The binder studied here, a helical minibinder of 71 residues, covers a set of β-strands and adjoining loops on a YmaF family protein from a Bacilli bacterium. This surface offers aliphatic and aromatic side chains on the strands, a proline in one loop, and several charged groups.

Target sequence: MMHNHEWIHFHCMEGLTSVDFGHRHSFRGRTDNAYDDEDHVHYFSIYTSFNEGHSHLVYGYTSKPIYLPDGRHYHLFSGRTSEDGRNCHCHEYRGATSIGYPY

Starting binder sequence: RQQRAEFAAFLRQARAKGTITAADEAQFRKLHKAYLKYVLNSQGEDYTDAEVDELFDNGGFSRNAMEEVIQ

Predicted starting complex, target first:
Amino acid sequence: MMHNHEWIHFHCMEGLTSVDFGHRHSFRGRTDNAYDDEDHVHYFSIYTSFNEGHSHLVYGYTSKPIYLPDGRHYHLFSGRTSEDGRNCHCHEYRGATSIGYPY
Amino acid sequence: RQQRAEFAAFLRQARAKGTITAADEAQFRKLHKAYLKYVLNSQGEDYTDAEVDELFDNGGFSRNAMEEVIQ
Repeated sequence: MMHNHEWIHFHCMEGLTSVDFGHRHSFRGRTDNAYDDEDHVHYFSIYTSFNEGHSHLVYGYTSKPIYLPDGRHYHLFSGRTSEDGRNCHCHEYRGATSIGYPY
Repeated sequence: RQQRAEFAAFLRQARAKGTITAADEAQFRKLHKAYLKYVLNSQGEDYTDAEVDELFDNGGFSRNAMEEVIQ
């Protein structure tokens, strides 16, 4: 039987991008799975809402865990979206994940 | 340590009450923001106070996430 430190989990993610070129996008998804090791991070790759005829990819790695007083944790995320090929623009984003969910 | 204790006490009280008022939401944001700033500073993380404030002001920490934390 595997120990608790080998717990496989993921987090939900959602937010809004910065307003650029007169618009913004929303996103909602989840991170990839990770083991609950000290200092773990999660990869994410989520498409934004379709606005102004396009969408962007929100992708990257989260921060290390932010532990709540009760021992559960969440992560922070921030970055710049993929570029839209037509106008070569991107948006900034930042937020916090949900607490972890077992896979 | 003070920020952790205050946030922990708030969470215990909110859980025992079982309902979340607008005042509870405001207090959660205040105490959680202070706790997060403390945690990030202790970890040597790159977040500025302004970046933390934007998390809570721009919807980066959703109501659903708050409700999960209080549970």

In the starting design, the binder's first helix gathers around target Pro69, and its second lies across target Ile66, Tyr74 and Leu76. The third helix and following loop reach target Arg94, Gly95, Ala96 and Glu14, while the fourth helix meets target Leu68, Arg72, Ile99 and Tyr101. All structures and effects on binding described here are computed, not measured. Each mutant is made from and compared with the baseline, meaning the best design so far, and its substitutions are kept only if it becomes the new baseline.

## Mutant 1: E54D and L55I

Under E54D and L55I, predicted affinity for the target goes up. Both positions lie in the third helix. The shorter Asp54 keeps the salt bridge to target Arg94 and now also rests against that residue. Ile55 retains the leucine's contacts with target Leu76 and Gly95 and adds Arg94. A closer fit around the arginine may explain the gain, although neither substitution is tested alone. Both are carried forward.

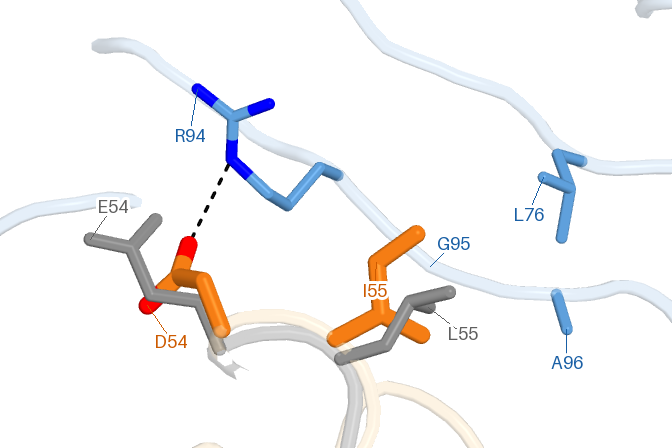
E54D and L55I beside target Leu76, Arg94, Gly95 and Ala96, with old side chains in gray, new ones in orange and target residues in blue. Throughout, dashed lines are the polar contacts of just the one model drawn; the text goes by what most predictions agree on, which may be fewer bonds.

## Mutant 2: A65R

If A65R is introduced into the binder, binding is expected to improve. Ala65, in the fourth helix, has no lasting contact with the target. Arginine is long enough to form a salt bridge with target Glu14 and lie along Thr97 and Ser98. Binder Glu68 also gains contact with target Ser98 and a hydrogen bond to the backbone of Ile99. Reach and complementary charge probably both contribute, and A65R joins the baseline.

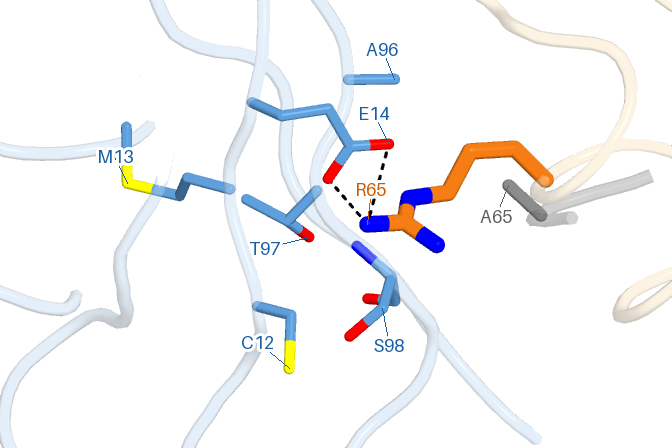
A65R with target Glu14, Thr97, Ser98 and their neighbours.

## Mutant 3: E6D and S42K

Given E6D and S42K, modelled binding drops sharply, and the binder can no longer be placed reliably on the target. Neither Glu6 in its first helix nor Ser42 in its second is in steady contact with the target, so the contacts do not explain the loss. The baseline stands.

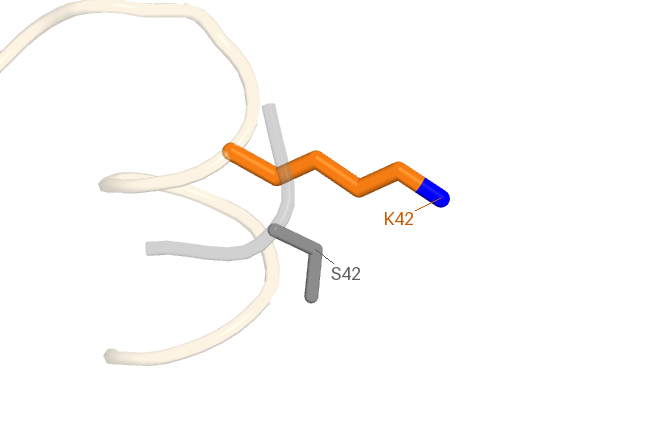
S42K laid onto the baseline pose, with no target residue near enough to draw.

## Mutant 4: V39R

With V39R, the binder is predicted to bind far more loosely. Val39, in the second helix, sits against target Ile66, whereas the mutant has no well-defined bound position. A long, charged side chain probably fits poorly where small hydrophobic surfaces meet. Valine is retained.

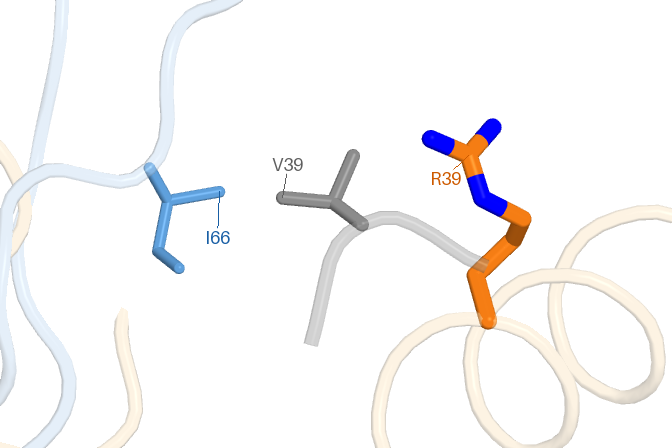
V39R superimposed on the baseline pose beside target Ile66.

## Mutant 5: K33A

Carrying K33A, the binder is severely impaired in computed binding relative to the baseline. Lys33, in the second helix, makes no persistent target contact, yet its replacement leaves the complex uncertain. The interface offers no explanation, and the substitution is discarded.

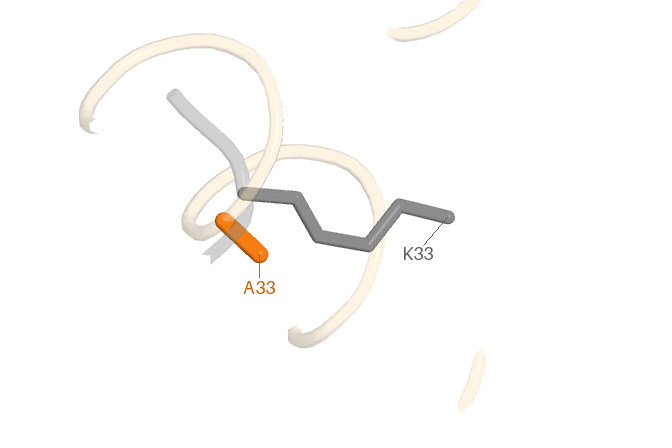
K33A, with no target residue close enough to be shown.

## Mutant 6: D54Q

Once D54Q is made, the binder is expected to grip the target about as tightly as the baseline does. Glutamine stays against target Arg94 and replaces the salt bridge with a hydrogen bond. Elsewhere, binder Asn58 and Gly59 gain backbone hydrogen bonds to target Leu16 and Ala96, while binder Leu40 and Glu45 lose touch with target Ile66 and Lys64, respectively. The charge at position 54 appears dispensable, though these other changes may mask a cost. Asp54 stays.

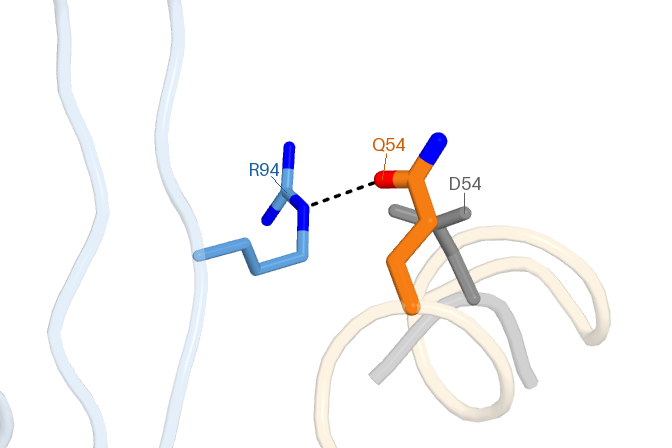
D54Q next to target Arg94.

## Mutant 7: Y47V and R65T

Under Y47V and R65T, computed affinity goes down. In the baseline, the binder's loop residue Tyr47 contacts target Leu76 and hydrogen-bonds to Ser78 and the backbone of Phe77, while binder Arg65 engages target Glu14, Thr97 and Ser98. Neither replacement holds any of these contacts, probably because both are too short. The binder also shifts and gives up contacts with target Lys64, Pro65 and Ile66. The loss cannot be divided between the substitutions, and neither is kept.

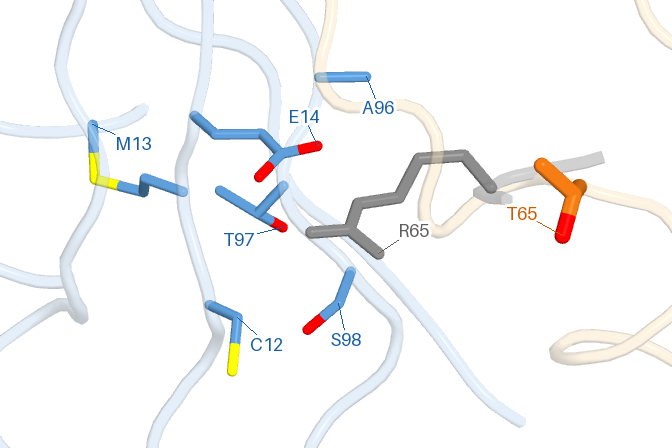
R65T with the target strand around Glu14 and target Ala96 to Ser98.

## Mutant 8: F7M, L36V, R65I and E68H

If F7M, L36V, R65I and E68H are introduced, binding is predicted to weaken. Binder Met7 still meets target Pro69, but the smaller Val36 keeps target Ile66 without reaching Leu76. Binder Ile65 touches target Tyr74 in place of the arginine's partners, including Glu14. Binder His68 rests on target Arg72 and Ile99 but lacks the glutamate's hydrogen bonds.

Some new packing appears elsewhere, while the salt bridge from binder Arg15 to target Asp70 disappears. The lost polar interactions plausibly matter, but no single substitution can be blamed. The baseline is unchanged.

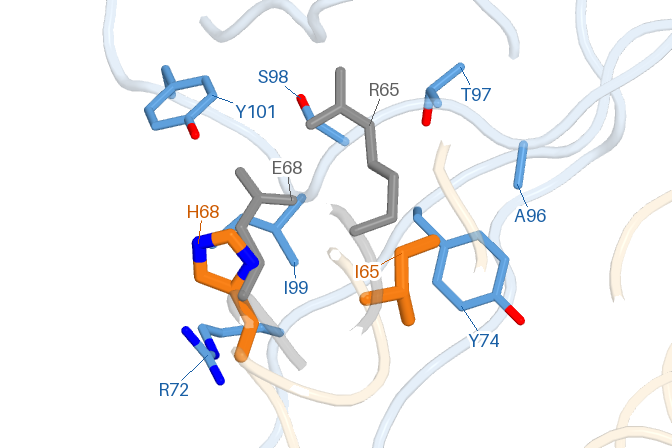
R65I and E68H among target Arg72, Tyr74, Ala96 to Ile99 and Tyr101.

## Mutant 9: L36Q

Given L36Q, predicted binding falls steeply. From the second helix, Leu36 spans target Ile66 and Leu76. In the mutant, the binder adopts a different orientation, with the glutamine against target Pro69. The likely cause is that a polar amide is costly to bury between aliphatic side chains. Leucine remains.

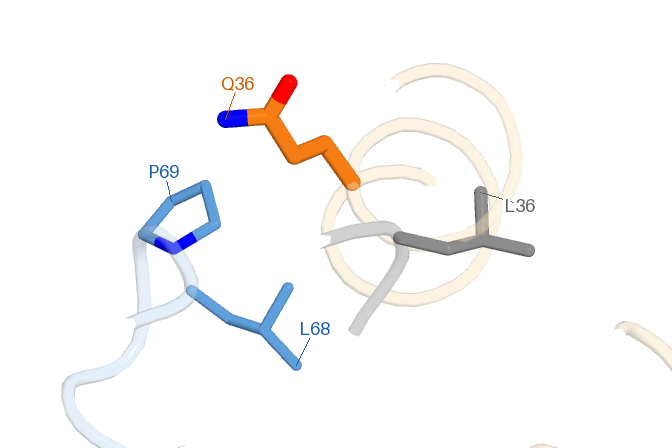
L36Q near target Leu68 and Pro69, with the baseline binder laid onto the mutant's pose.

## Mutant 10: N64R and R65T

With N64R and R65T, the modelled binder holds the target much more loosely, and no dependable complex emerges. Binder Asn64 has no regular target partner, whereas Arg65 pairs with target Glu14. An arginine one position earlier apparently cannot stand in, perhaps because adjacent helical residues point in different directions. Both substitutions are dropped.

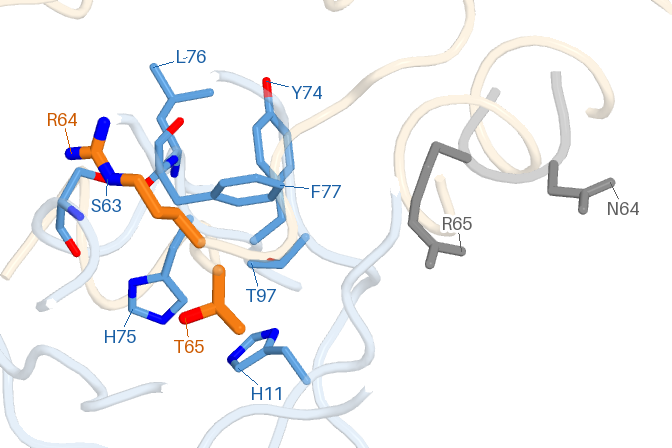
N64R and R65T overlaid on the baseline pose, with target residues including His11, Tyr74, Leu76 and Thr97.

## Mutant 11: E51T

Carrying E51T, the binder is greatly impaired in predicted binding. Glu51, in the third helix, forms a salt bridge with target Arg94, and with threonine there the binder's placement becomes unreliable. Threonine lacks both the charge and the reach of glutamate and is less suited to a helix, and any of these differences could contribute. Glu51 is kept.

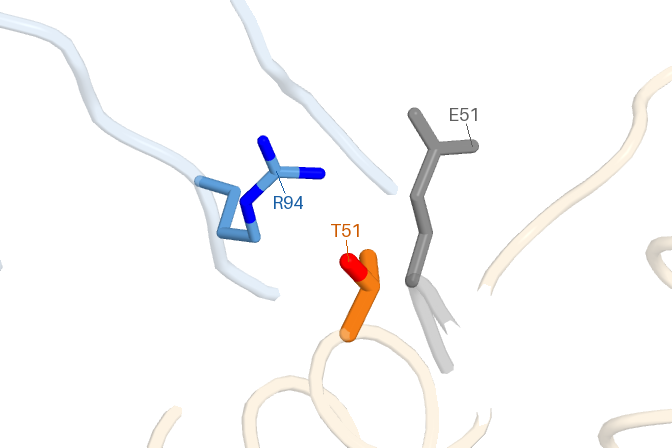
E51T placed on the baseline pose beside target Arg94.

## Mutant 12: R4Y, V52I, N64E and V69I

Once R4Y, V52I, N64E and V69I are made, the binder is predicted to grip the target more tightly than the baseline does. In the first helix, Tyr4 stays against target Pro69 but loses the arginine's hydrogen bond to its backbone. In the fourth, Ile69 preserves the valine's contact with target Leu68 and backbone hydrogen bond to Arg72. Binder positions 52 and 64 have no stable target contact before or after.

The new interactions arise elsewhere. Binder Asn58 and Gly59 pair with the backbone of target Leu16 and Ala96, respectively, and binder Arg65 also hydrogen-bonds to the Ala96 backbone. Binder Leu40 and Glu45 meanwhile release target Ile66 and Lys64. Much of this also occurs under D54Q without benefit, so the contacts explain the gain only in part. All four substitutions enter the baseline, with none individually credited.

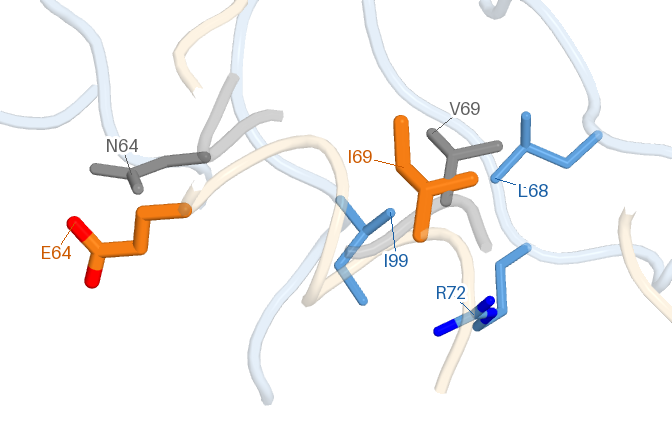
V69I and N64E, shown with target Leu68, Arg72 and Ile99.

## Mutant 13: G60E and I69N

Under G60E and I69N, modelled affinity goes down by a large margin. Binder Asn69 keeps the contacts with target Leu68 and Arg72, though it is a more polar partner for leucine. Binder Gly60 only grazes target Glu14 and Gly15, and glutamate there finds no steady partner. The neighbouring backbone bonds to target Leu16 and Ala96 vanish. The loop may need glycine's flexibility, or the new acid may be repelled by target Glu14, but I69N could share the responsibility. Neither is retained.

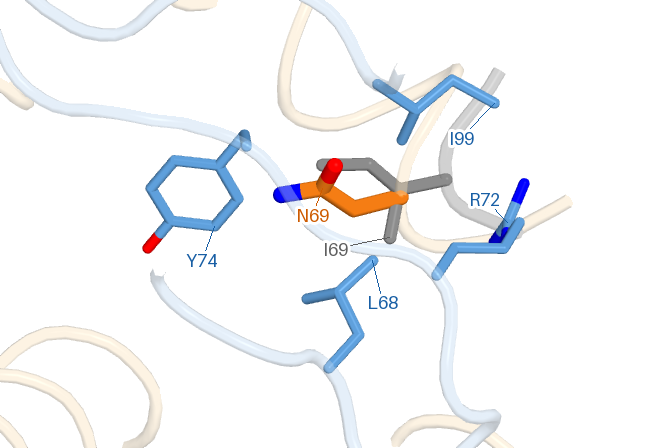
I69N with target Leu68, Arg72, Tyr74 and Ile99.

## Mutant 14: F28Y, T48S, S62T and R63E

If F28Y, T48S, S62T and R63E are introduced, binding is expected to weaken greatly. Of the original binder residues, only Ser62 so much as brushes the target, at Glu14. The mutant nevertheless yields no trustworthy bound structure, a result the contacts leave unexplained. The baseline is kept.

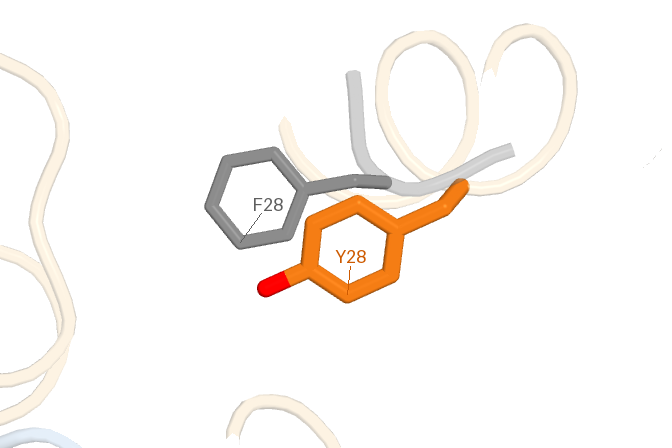
F28Y superimposed on the baseline pose, with no target residue within drawing range.

## Mutant 15: D54I

Given D54I, computed binding stays about level. Isoleucine cannot form the salt bridge to target Arg94 but still lies against that residue, and binder Asn58 gains packing with target Leu16. Together with D54Q, this suggests that position 54 can serve without a negative charge. With no clear gain, Asp54 remains.

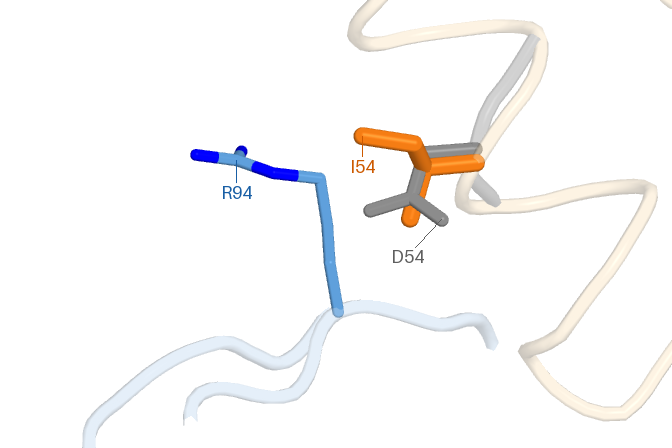
D54I alongside target Arg94.

## Mutant 16: Y4W, L40E, G59L and E68L

With Y4W, L40E, G59L and E68L, the binder is predicted to bind far more loosely, and its position on the target is unresolved. The substitutions enlarge the ring beside target Pro69, put a charge where leucine meets target Leu76, and restrict the loop backbone that pairs with target Ala96. They also remove the carboxylate that hydrogen-bonds to target Ile99 and Tyr101. Any of these could be harmful, and none is carried forward.

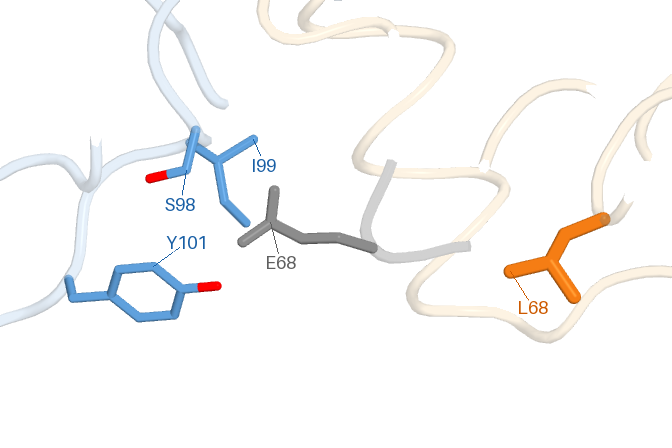
E68L laid onto the baseline pose near target Ser98, Ile99 and Tyr101.

## Mutant 17: F7V, Y35T, F61I and E68I

Carrying F7V, Y35T, F61I and E68I, the binder is strongly impaired in modelled binding, with no reliable docked arrangement. In the baseline, binder Phe7 and Tyr35 contact target Pro69, the tyrosine also hydrogen-bonds to the backbone of target Tyr67, and binder Phe61 covers target Tyr74 and Ala96. Smaller, branched side chains probably leave these surfaces poorly covered, and isoleucine at 68 cannot make the glutamate's side-chain hydrogen bonds. The effects are inseparable, and the set is discarded.

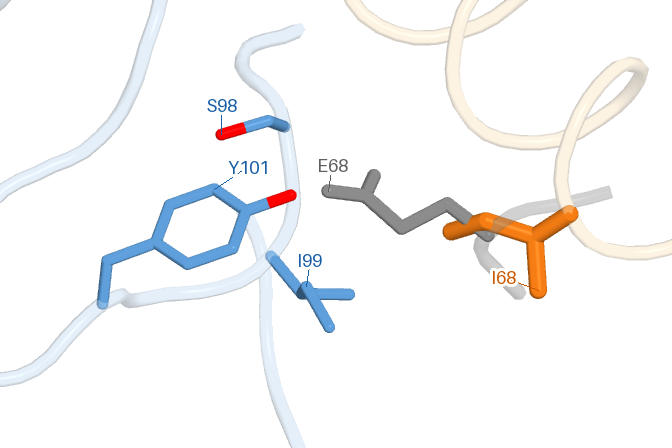
E68I overlaid on the baseline pose with target Ser98, Ile99 and Tyr101.

## Mutant 18: N58D

Once N58D is made, the binder is expected to grip the target more loosely than the baseline does. Asn58, at the end of the third helix, shares a backbone hydrogen bond with target Leu16. Aspartate loses this bond and makes only glancing contact with target Arg94, while binder Glu51 and Asp54 lose their salt bridges to that arginine. Another acid in an already acidic stretch may disturb the local geometry through repulsion. Asparagine is retained.

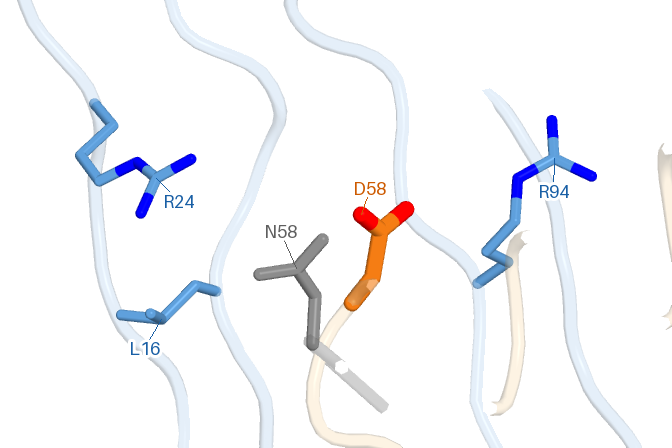
N58D with target Leu16, Arg24 and Arg94.

## Mutant 19: H32F, V39N, I55R and R65Y

Under H32F, V39N, I55R and R65Y, predicted affinity goes down sharply, and the binding mode is left uncertain. Phenylalanine cannot reproduce the hydrogen bond from binder His32 to target Tyr74, and asparagine brings an amide to the contact with target Ile66. Arginine at 55 places a positive charge where isoleucine meets target Leu76 and Arg94, while tyrosine at 65 cannot form the salt bridge to target Glu14. Each is a plausible contributor, and the baseline stands.

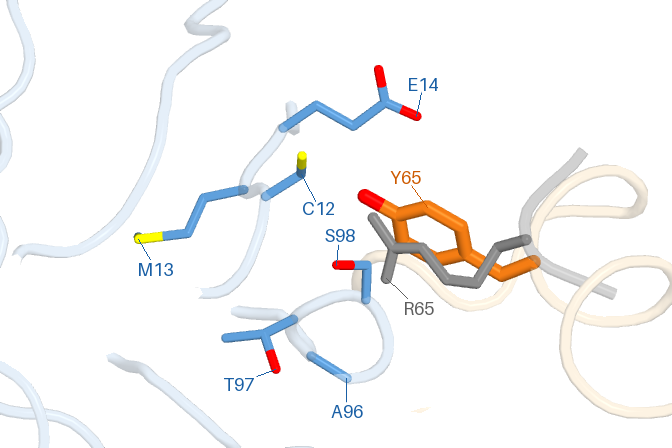
R65Y with target Cys12 to Glu14 and Ala96 to Ser98.

## What the target asks of a binder

The best design is mutant 12, which carries R4Y, V52I, E54D, L55I, N64E, A65R and V69I relative to the start. It is predicted to bind far better than the starting design, and its interface is modelled with confidence.

Final binder sequence: RQQYAEFAAFLRQARAKGTITAADEAQFRKLHKAYLKYVLNSQGEDYTDAEIDDIFDNGGFSRERMEEIIQ

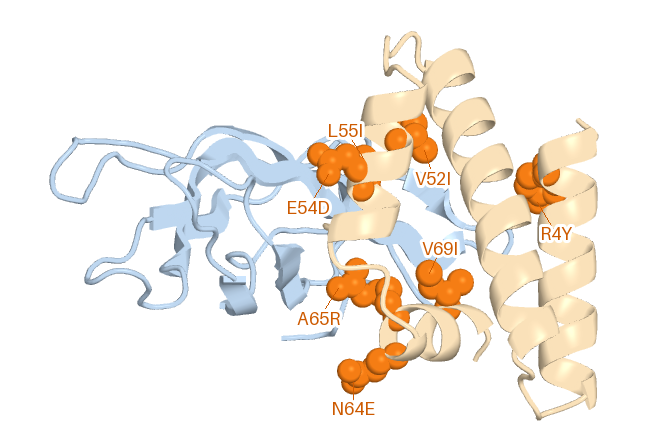
The final complex, with the target in pale blue, the binder in pale orange and side chains that differ from the start as orange spheres.

The predictions favor hydrophobic cover for target Ile66 and Leu76, supplied by binder Leu36, Val39, Leu40, Tyr47 and Ile55. The evidence is clearest at positions 36 and 39, where a polar and a charged substitution, respectively, are each very damaging alone. The favored design also surrounds target Pro69 with binder Tyr4, Phe7, Ala8, Leu11 and Tyr35, meets target Tyr74 with the rings of binder His32 and Phe61, and sets binder Ile69 against target Leu68, although none of these positions is tested singly.

Around this core, the predictions favor long, complementary polar side chains: arginine at 65 for target Glu14, glutamate at 51 for target Arg94 and, less certainly, glutamate at 68 for target Tyr101 and the Ile99 backbone. Position 54 is permissive, with aspartate, glutamine and isoleucine faring alike. Binder Asn58, Gly59 and Gly60 appear best left intact, since this segment pairs with the target backbone.

The changes to avoid, on this computed evidence, are polar groups on the hydrophobic patch, extra acids at positions 58 to 60, and loss of the charged side chains at 51 and 65. Residues without target contacts also call for caution, since replacing binder Lys33 with alanine is enough to cause a large loss in predicted binding.